A phenylalanine on a surface loop was the landmark of this site, offering an aromatic ring among prolines and arginines. It belonged to the target, a bacterial dinitrogenase iron-molybdenum cofactor biosynthesis domain-containing protein, which was paired with a 73-residue minibinder.

Target sequence: MKVAIPIFGPRVSPRFDYAPGLLLFKLEDGKVVESEKFSLQAWDRLQRMQKLHDLGVQTLICGGIDGHSARILSDSGIRVIAWVAGEAEEAMRCFLRGKLRPGVELCPRCRRGQRRGRRFPWE

Starting binder: QRSISLSRLIRMMDAAERRGLAVVARRGRLRIVPATPMMRDQYRYMKKLNRKKQKQYLAQLFEPAGIEIRDDQ

Predicted complex (target, then binder):
């Protein structure tokens, strides 16, 4: 299984469509066996979605994403876990434990009282 | 559509943070709201970045809502 995380530095990028980088994880038997990082800086929304398809991504873990992009990805068979905030490594650890859900805040001070699907305030 | 210089936006965010508030954008307008823990975490991360990366980061938060962030010069 392949899982992708749009990133800004070490963190889940605030927005899918503006992320400068992408982490790709290959999973076998519930364990990460390979990881790879790609630059997305020169890519528009359509090119980003095509990249996910070409990489064989099955799950996208991301921050903010517009409804249109989320629908296109879901219709193409990509599971979208959106509105995740915090460190990308922690997001992946939560995913491997089966505890990652939409709206999870991964910083230590944010974990208590997690939002239930709430969008970022600037949207 | 509105625009703001990077330095002015950061100064507004600094002032808001001191009061437990955050700067957000909606429909091309800046607003001051009570800061959530997530907003404060994102602000603290942004403050660690160099100016170029600060602009890239804040653009993700503000430009989709109609606020253009200009360079300071």
């Amino acid at each position: 299984m392949k899982v992708a995380i749009p990133i800004f530095g070490p963190r889940v990028s605030p927005r899918f469509d503006y992320a400068p980088g992408l982490l790709l994880f290959k999973l076998e038997d519930g364990k990460v066996v390979e990881s790879e990082k790609f630059s997305l800086q020169a890519w528009d929304r359509l090119q980003r979605m095509q990249k996910l398809h070409d990489l064989g991504v099955q799950t996208l873990i991301c921050g903010g994403i517009d409804g249109h992009s989320a629908r296109i990805l879901s219709d193409s068979g990509i599971r979208v876990i959106a509105w995740v905030a915090g460190e990308a490594e922690e997001a992946m650890r939560c995913f491997l434990r089966g505890k990652l859900r939409p709206g999870v805040e991964l910083c230590p001070r944010c974990r208590r009282g997690q939002r239930r699907g709430r969008r970022f305030p600037w949207e | 559509q509105r625009s703001i210089s990077l330095s002015r936006l950061i100064r507004m965010m600094d002032a808001a943070e001191r009061r437990g508030l955050a700067v957000v954008a909606r429909r091309g307008r800046l607003r001051i709201v009570p800061a959530t823990p997530m907003m404060r975490d994102q602000y603290r991360y942004m403050k660690k970045l160099n100016r170029k990366k600060q602009k890239q980061y804040l653009a993700q938060l503000f430009e989709p809502a109609g606020i253009e962030i200009r360079d300071d010069q």

Nothing here was measured: structures and binding effects alike were computational predictions.

In the starting model, the binder's second and third helices did most of the touching, meeting the target from F8 to Y18 and at later residues including C107 and W122. Every substitution was made in the binder, and each variant was compared with the reference, the best design up to that point.

For the variant with D41A and R44Q, predicted binding deteriorated sharply. On helix 2, D41 had formed a salt bridge with the target's R11 and rested against C107, whereas R44 had no lasting contact. The variant could not be placed reliably. Losing the charge pair was the likelier cause, though the substitutions were not separated.

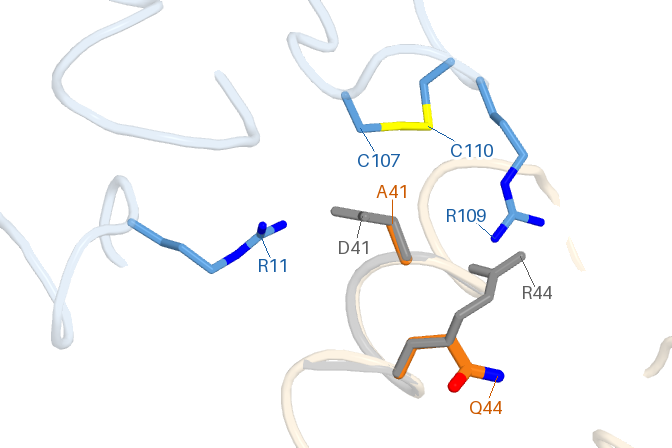
D41A and R44Q overlaid on the earlier pose, with old side chains in gray, new ones in orange, and target residues R11, C107, R109 and C110 in blue. The close-ups each come from a single predicted structure, whose polar contacts are dashed; the text follows the consensus of the predictions, so the two can differ.

Carrying K53H and Q60V, the binder was essentially unchanged in modelled binding, and the reference stayed. Histidine, like lysine, only grazed the target's F8. Further along helix 3, Q60 had hydrogen-bonded to the target's S13 and R15 backbone. Valine lost those bonds but still met P14, R15 and Y18, and added F8. As the pose shifted, the binder's M38 reached the target's W83, while Y45 lost its hydrogen bond to the target's F8 backbone and L49 drew away. New packing may have offset the losses.

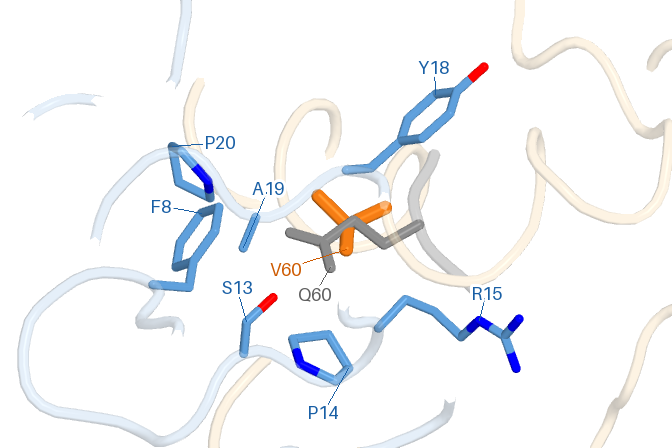
Q60V among the target's F8, S13, P14, R15 and Y18.

The L61M variant was predicted to bind about as tightly as the reference and was not kept. Leucine had touched the target's P14 and W122, while methionine met only P14, and the binder's Y45 again lost its hydrogen bond. Another nonpolar side chain appeared to be an adequate stand-in.

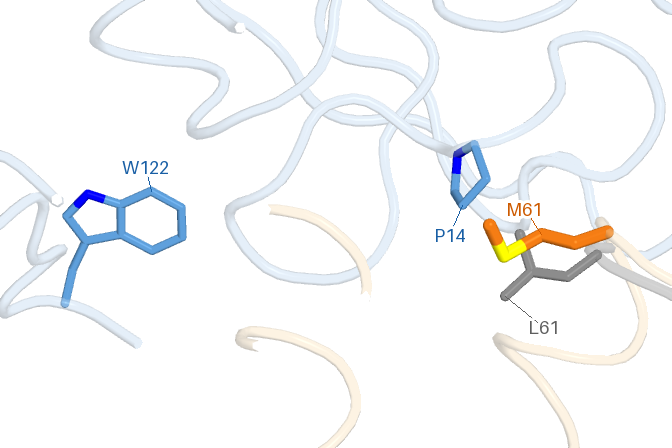
L61M beside the target's P14 and W122.

With Y45K and Q60L made, computed recognition of the target fell steeply, leaving no dependable pose. The binder's Y45 had lain against the target's F8, P10 and R11 and hydrogen-bonded to the F8 backbone. Lysine replaced that ring with a positive charge near an arginine, and leucine could not make Q60's hydrogen bonds. Either change could have hurt.

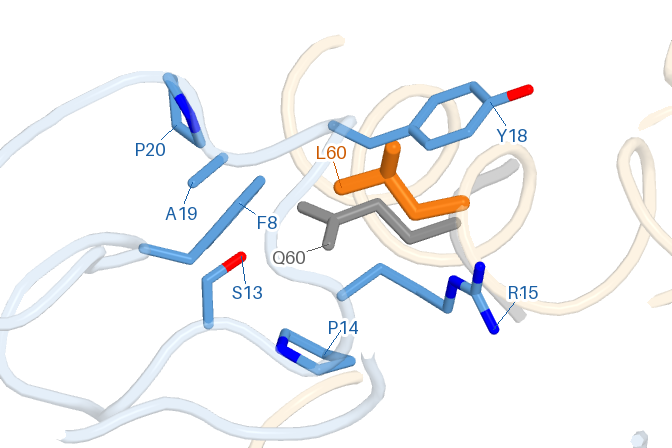
Q60L overlaid on the earlier pose, near the target's S13, P14, R15 and Y18.

The binder carrying Q56A outperformed the reference in predicted binding and took its place. Alanine kept this helix 3 position against the target's F8, and the binder's M38 gained contact with the target's C110. A small, helix-favoring residue may have met the ring without the cost of ordering a long polar side chain.

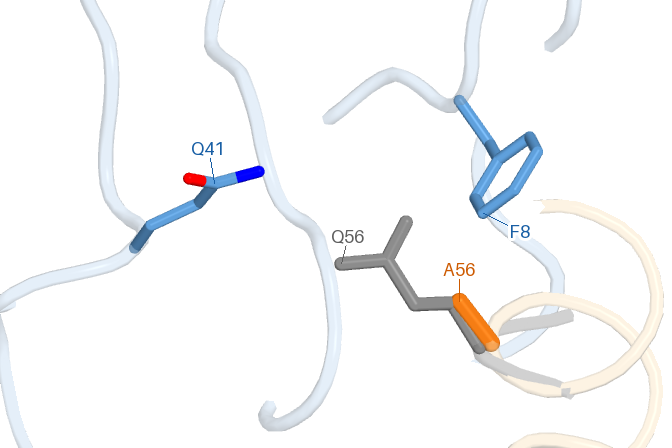
Q56A with the target's F8 and Q41.

For the L61K variant, modelled binding deteriorated badly, and no convincing complex emerged. In the new reference, L61 sat against the target's P14. Since methionine had been tolerated, the likely problem was the cost of pulling a charged amine out of water and into a nonpolar contact.

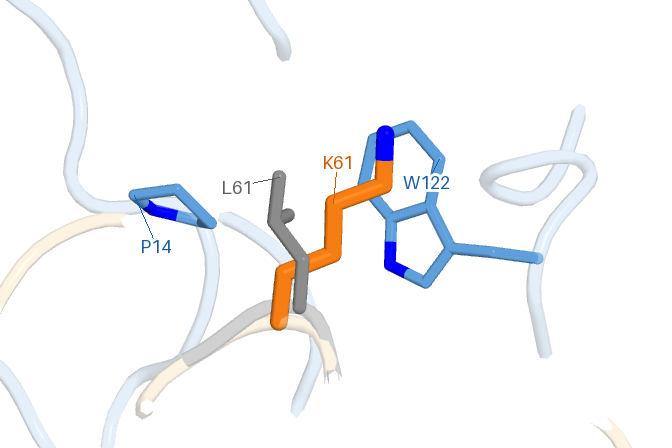
L61K overlaid on the earlier pose, beside the target's P14 and W122.

Carrying Q42F, the binder was severely impaired in predicted binding. By now Q42, on helix 2, only brushed the target's R11 and A85, yet phenylalanine left the binder's placement uncertain. A light contact did not necessarily mean there was room for a rigid ring.

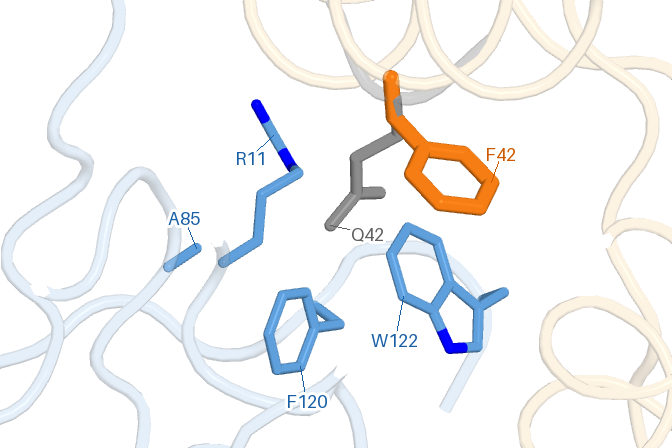
Q42F overlaid on the earlier pose, among the target's R11, A85, F120 and W122.

The Y57E variant was expected to bind far less tightly than the reference. From helix 3, the tyrosine had spanned the target's F8 and P14, and without it the binder found no settled position. Aromatic rings pair well with both phenylalanine and proline, and a carboxylate probably could not replace that broad surface.

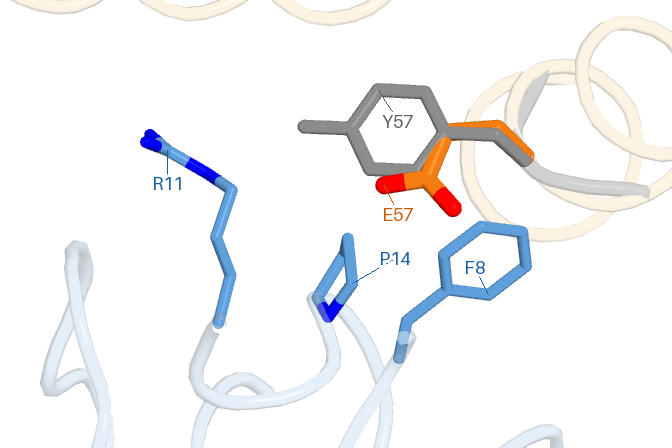
Y57E overlaid on the earlier pose, near the target's F8, R11 and P14.

Once K52E was made, computed recognition improved, and the substitution joined Q56A in the reference. Neither residue at this helix 3 position touched the target consistently, so contacts did not explain the gain. One possibility was that the acid eased repulsion within a lysine-rich stretch of the binder, or between the binder and the target's arginines.

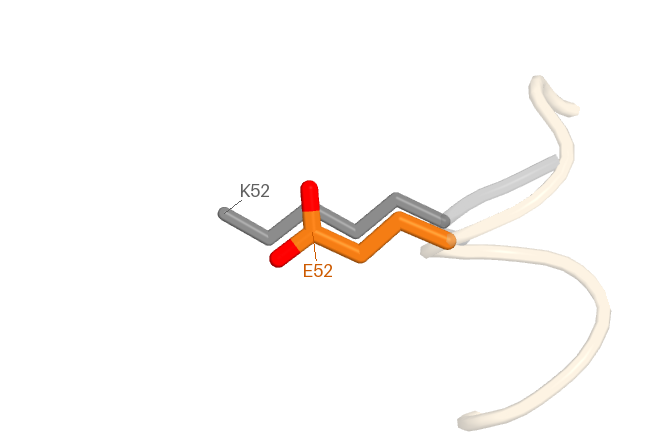
K52E, with no target residue close enough to be drawn.

The binder carrying Q42E and Q60N fell far short of the reference in predicted binding. In a shifted pose, E42 gained a salt bridge to the target's R11 and contact with P14. The shorter N60 touched the target's F8 and retained a hydrogen bond to the Y18 backbone, but lost those to S13 and R15. Other contacts were traded too, with gains at the target's W83 and P121 and losses at E105, L106 and R109. A new salt bridge was apparently not enough to pay for the rearrangement.

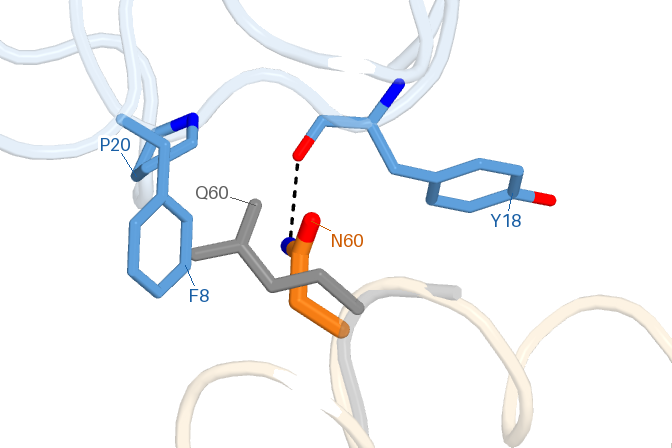
Q60N near the target's F8, Y18 and P20, with the old binder overlaid on the new pose.

For the K53Q variant, modelled binding dropped a long way. Both side chains merely skimmed the target's F8, and the binder even added contacts, V24 with the target's P121 and L61 with its W122. The contacts offered no explanation for this loss.

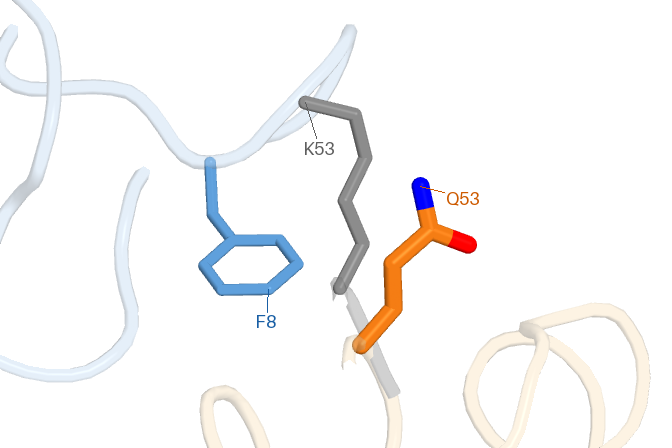
K53Q beside the target's F8.

Carrying P37E and L61F, the binder was improved in predicted binding, and both substitutions entered the reference. On helix 2, E37 lay against the target's R109 and C110 as proline had, with no salt bridge. F61 reached the target's W122 as well as P14. The binder's A65 also met that tryptophan and V24 met the target's P121, although Q60 lost its hydrogen bond to the target's Y18 backbone. An acid near arginine and a larger nonpolar surface were both plausible benefits, but neither was tested alone.

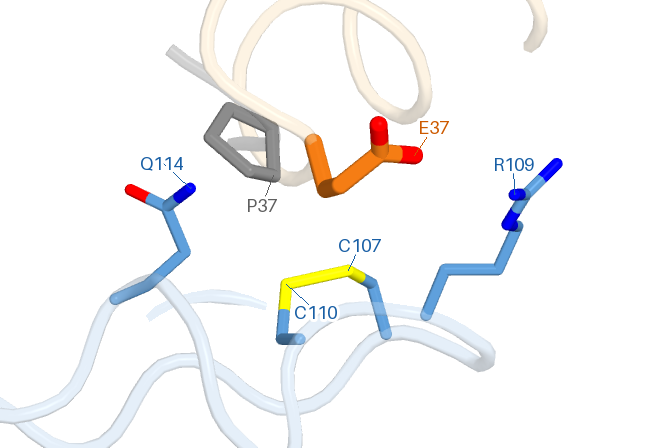
P37E with the target's C107, R109, C110 and Q114.

The E63I variant was computed to bind about as tightly as the reference, which was retained. Glutamate on helix 3 had leaned on the target's Y18, whereas isoleucine hardly reached it. Contacts from the binder's V24, F61 and A65 to the target's P121 and W122 also disappeared, suggesting that they contributed little.

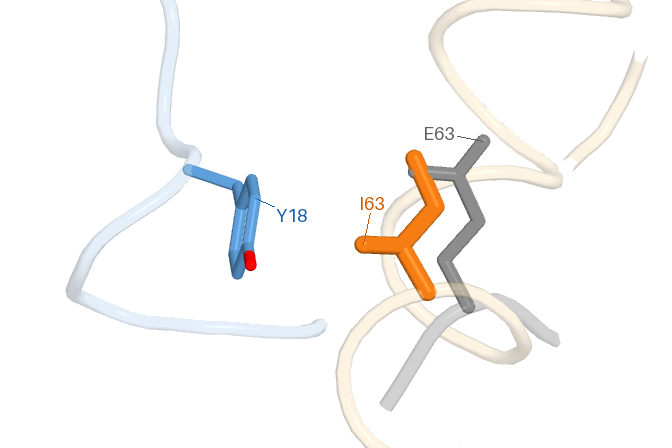
E63I beside the target's Y18.

With K53L and F61L made, predicted recognition deteriorated greatly, and the model gave no trustworthy arrangement. K53 had been at the fringe of the target's F8, and F61 against its P14 and W122. Leucine at 61 had served in earlier references, so suspicion fell on K53L, though the pair could not settle the question.

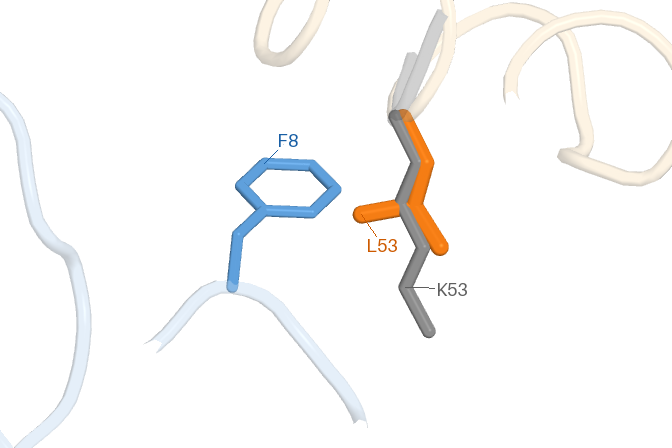
K53L overlaid on the earlier pose, beside the target's F8.

The binder carrying M38T and Q60F badly underperformed the reference in modelled binding and could not be positioned with confidence. From helix 2, M38 had stretched across the target's A85, E105, C107 and C110, probably too far for threonine. Phenylalanine at 60 added bulk and could not supply glutamine's hydrogen bonds to the target's S13 and R15. Both may have contributed.

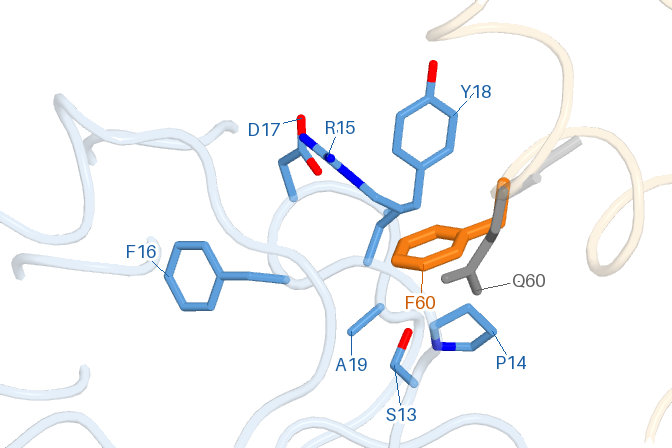
Q60F overlaid on the earlier pose, among the target's S13, P14, R15 and Y18.

For the A59E variant, predicted binding stayed about the same, as did the choice of reference. Both residues at this helix 3 position had only glancing contact with the target's Y18. The contacts with its P121 and W122 again slipped away at no evident cost.

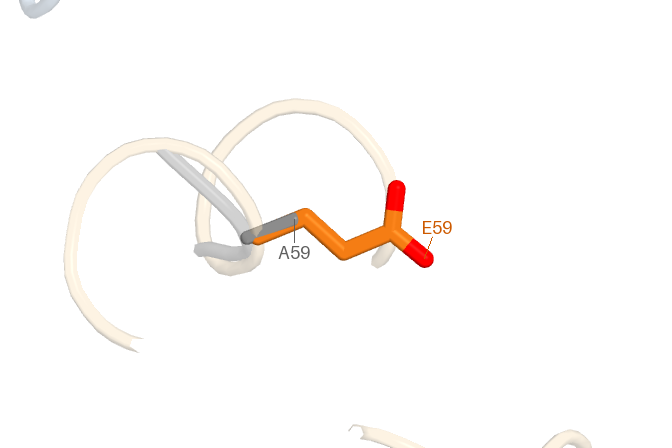
A59E, with no target residue near enough to appear.

Carrying Y57K, the binder was heavily impaired in computed binding and had no reliable pose. The substitution removed the ring that had lain against the target's F8 and P14. With both charges now faring poorly here, the likely need was for a broad, uncharged surface.

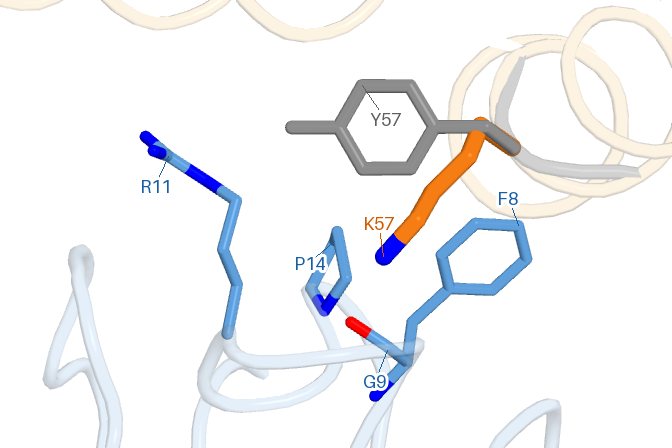
Y57K overlaid on the earlier pose, near the target's F8, G9, R11 and P14.

The best design overall combined P37E, K52E, Q56A and L61F. It was predicted to bind far better than the starting binder, with a confidently modelled interface.

Final binder: QRSISLSRLIRMMDAAERRGLAVVARRGRLRIVPATEMMRDQYRYMKKLNREKQKAYLAQFFEPAGIEIRDDQ

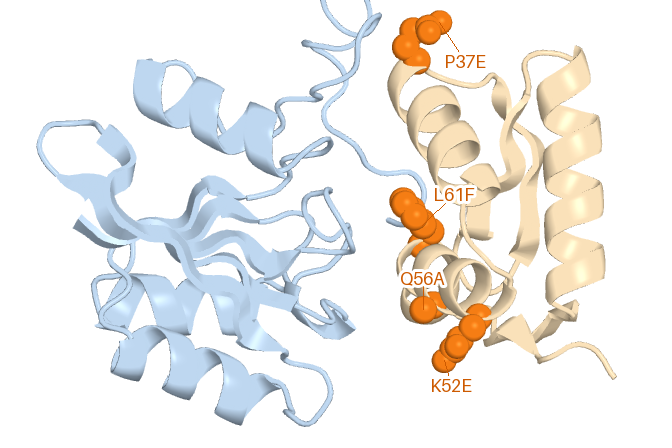
The final complex, with the target in pale blue, the binder in pale orange, and side chains that differ from the start as orange spheres.

The predictions favored a binder that covered the target's F8 and P14 with nonpolar surface: tyrosine at binder position 57, a small alanine at 56, and a hydrophobic residue at 61, where phenylalanine did best when paired with E37. They also supported keeping the binder's Y45 against that same loop, D41 paired with the target's R11, M38 stretched toward its cysteines, and Q60 hydrogen-bonded to its S13 and R15. The evidence for those four came only from double substitutions, and valine at 60 was tolerated in one.

At the binder's margins, the predictions preferred glutamate at 52, accepted the changes at 59 and 63, and argued for leaving K53 alone, although histidine passed alongside Q60V. They disfavored a charge at 57, lysine at 61, a bulky ring at 42 and glutamine at 53, and gave little reason to chase extra contacts with the target's P121 and W122.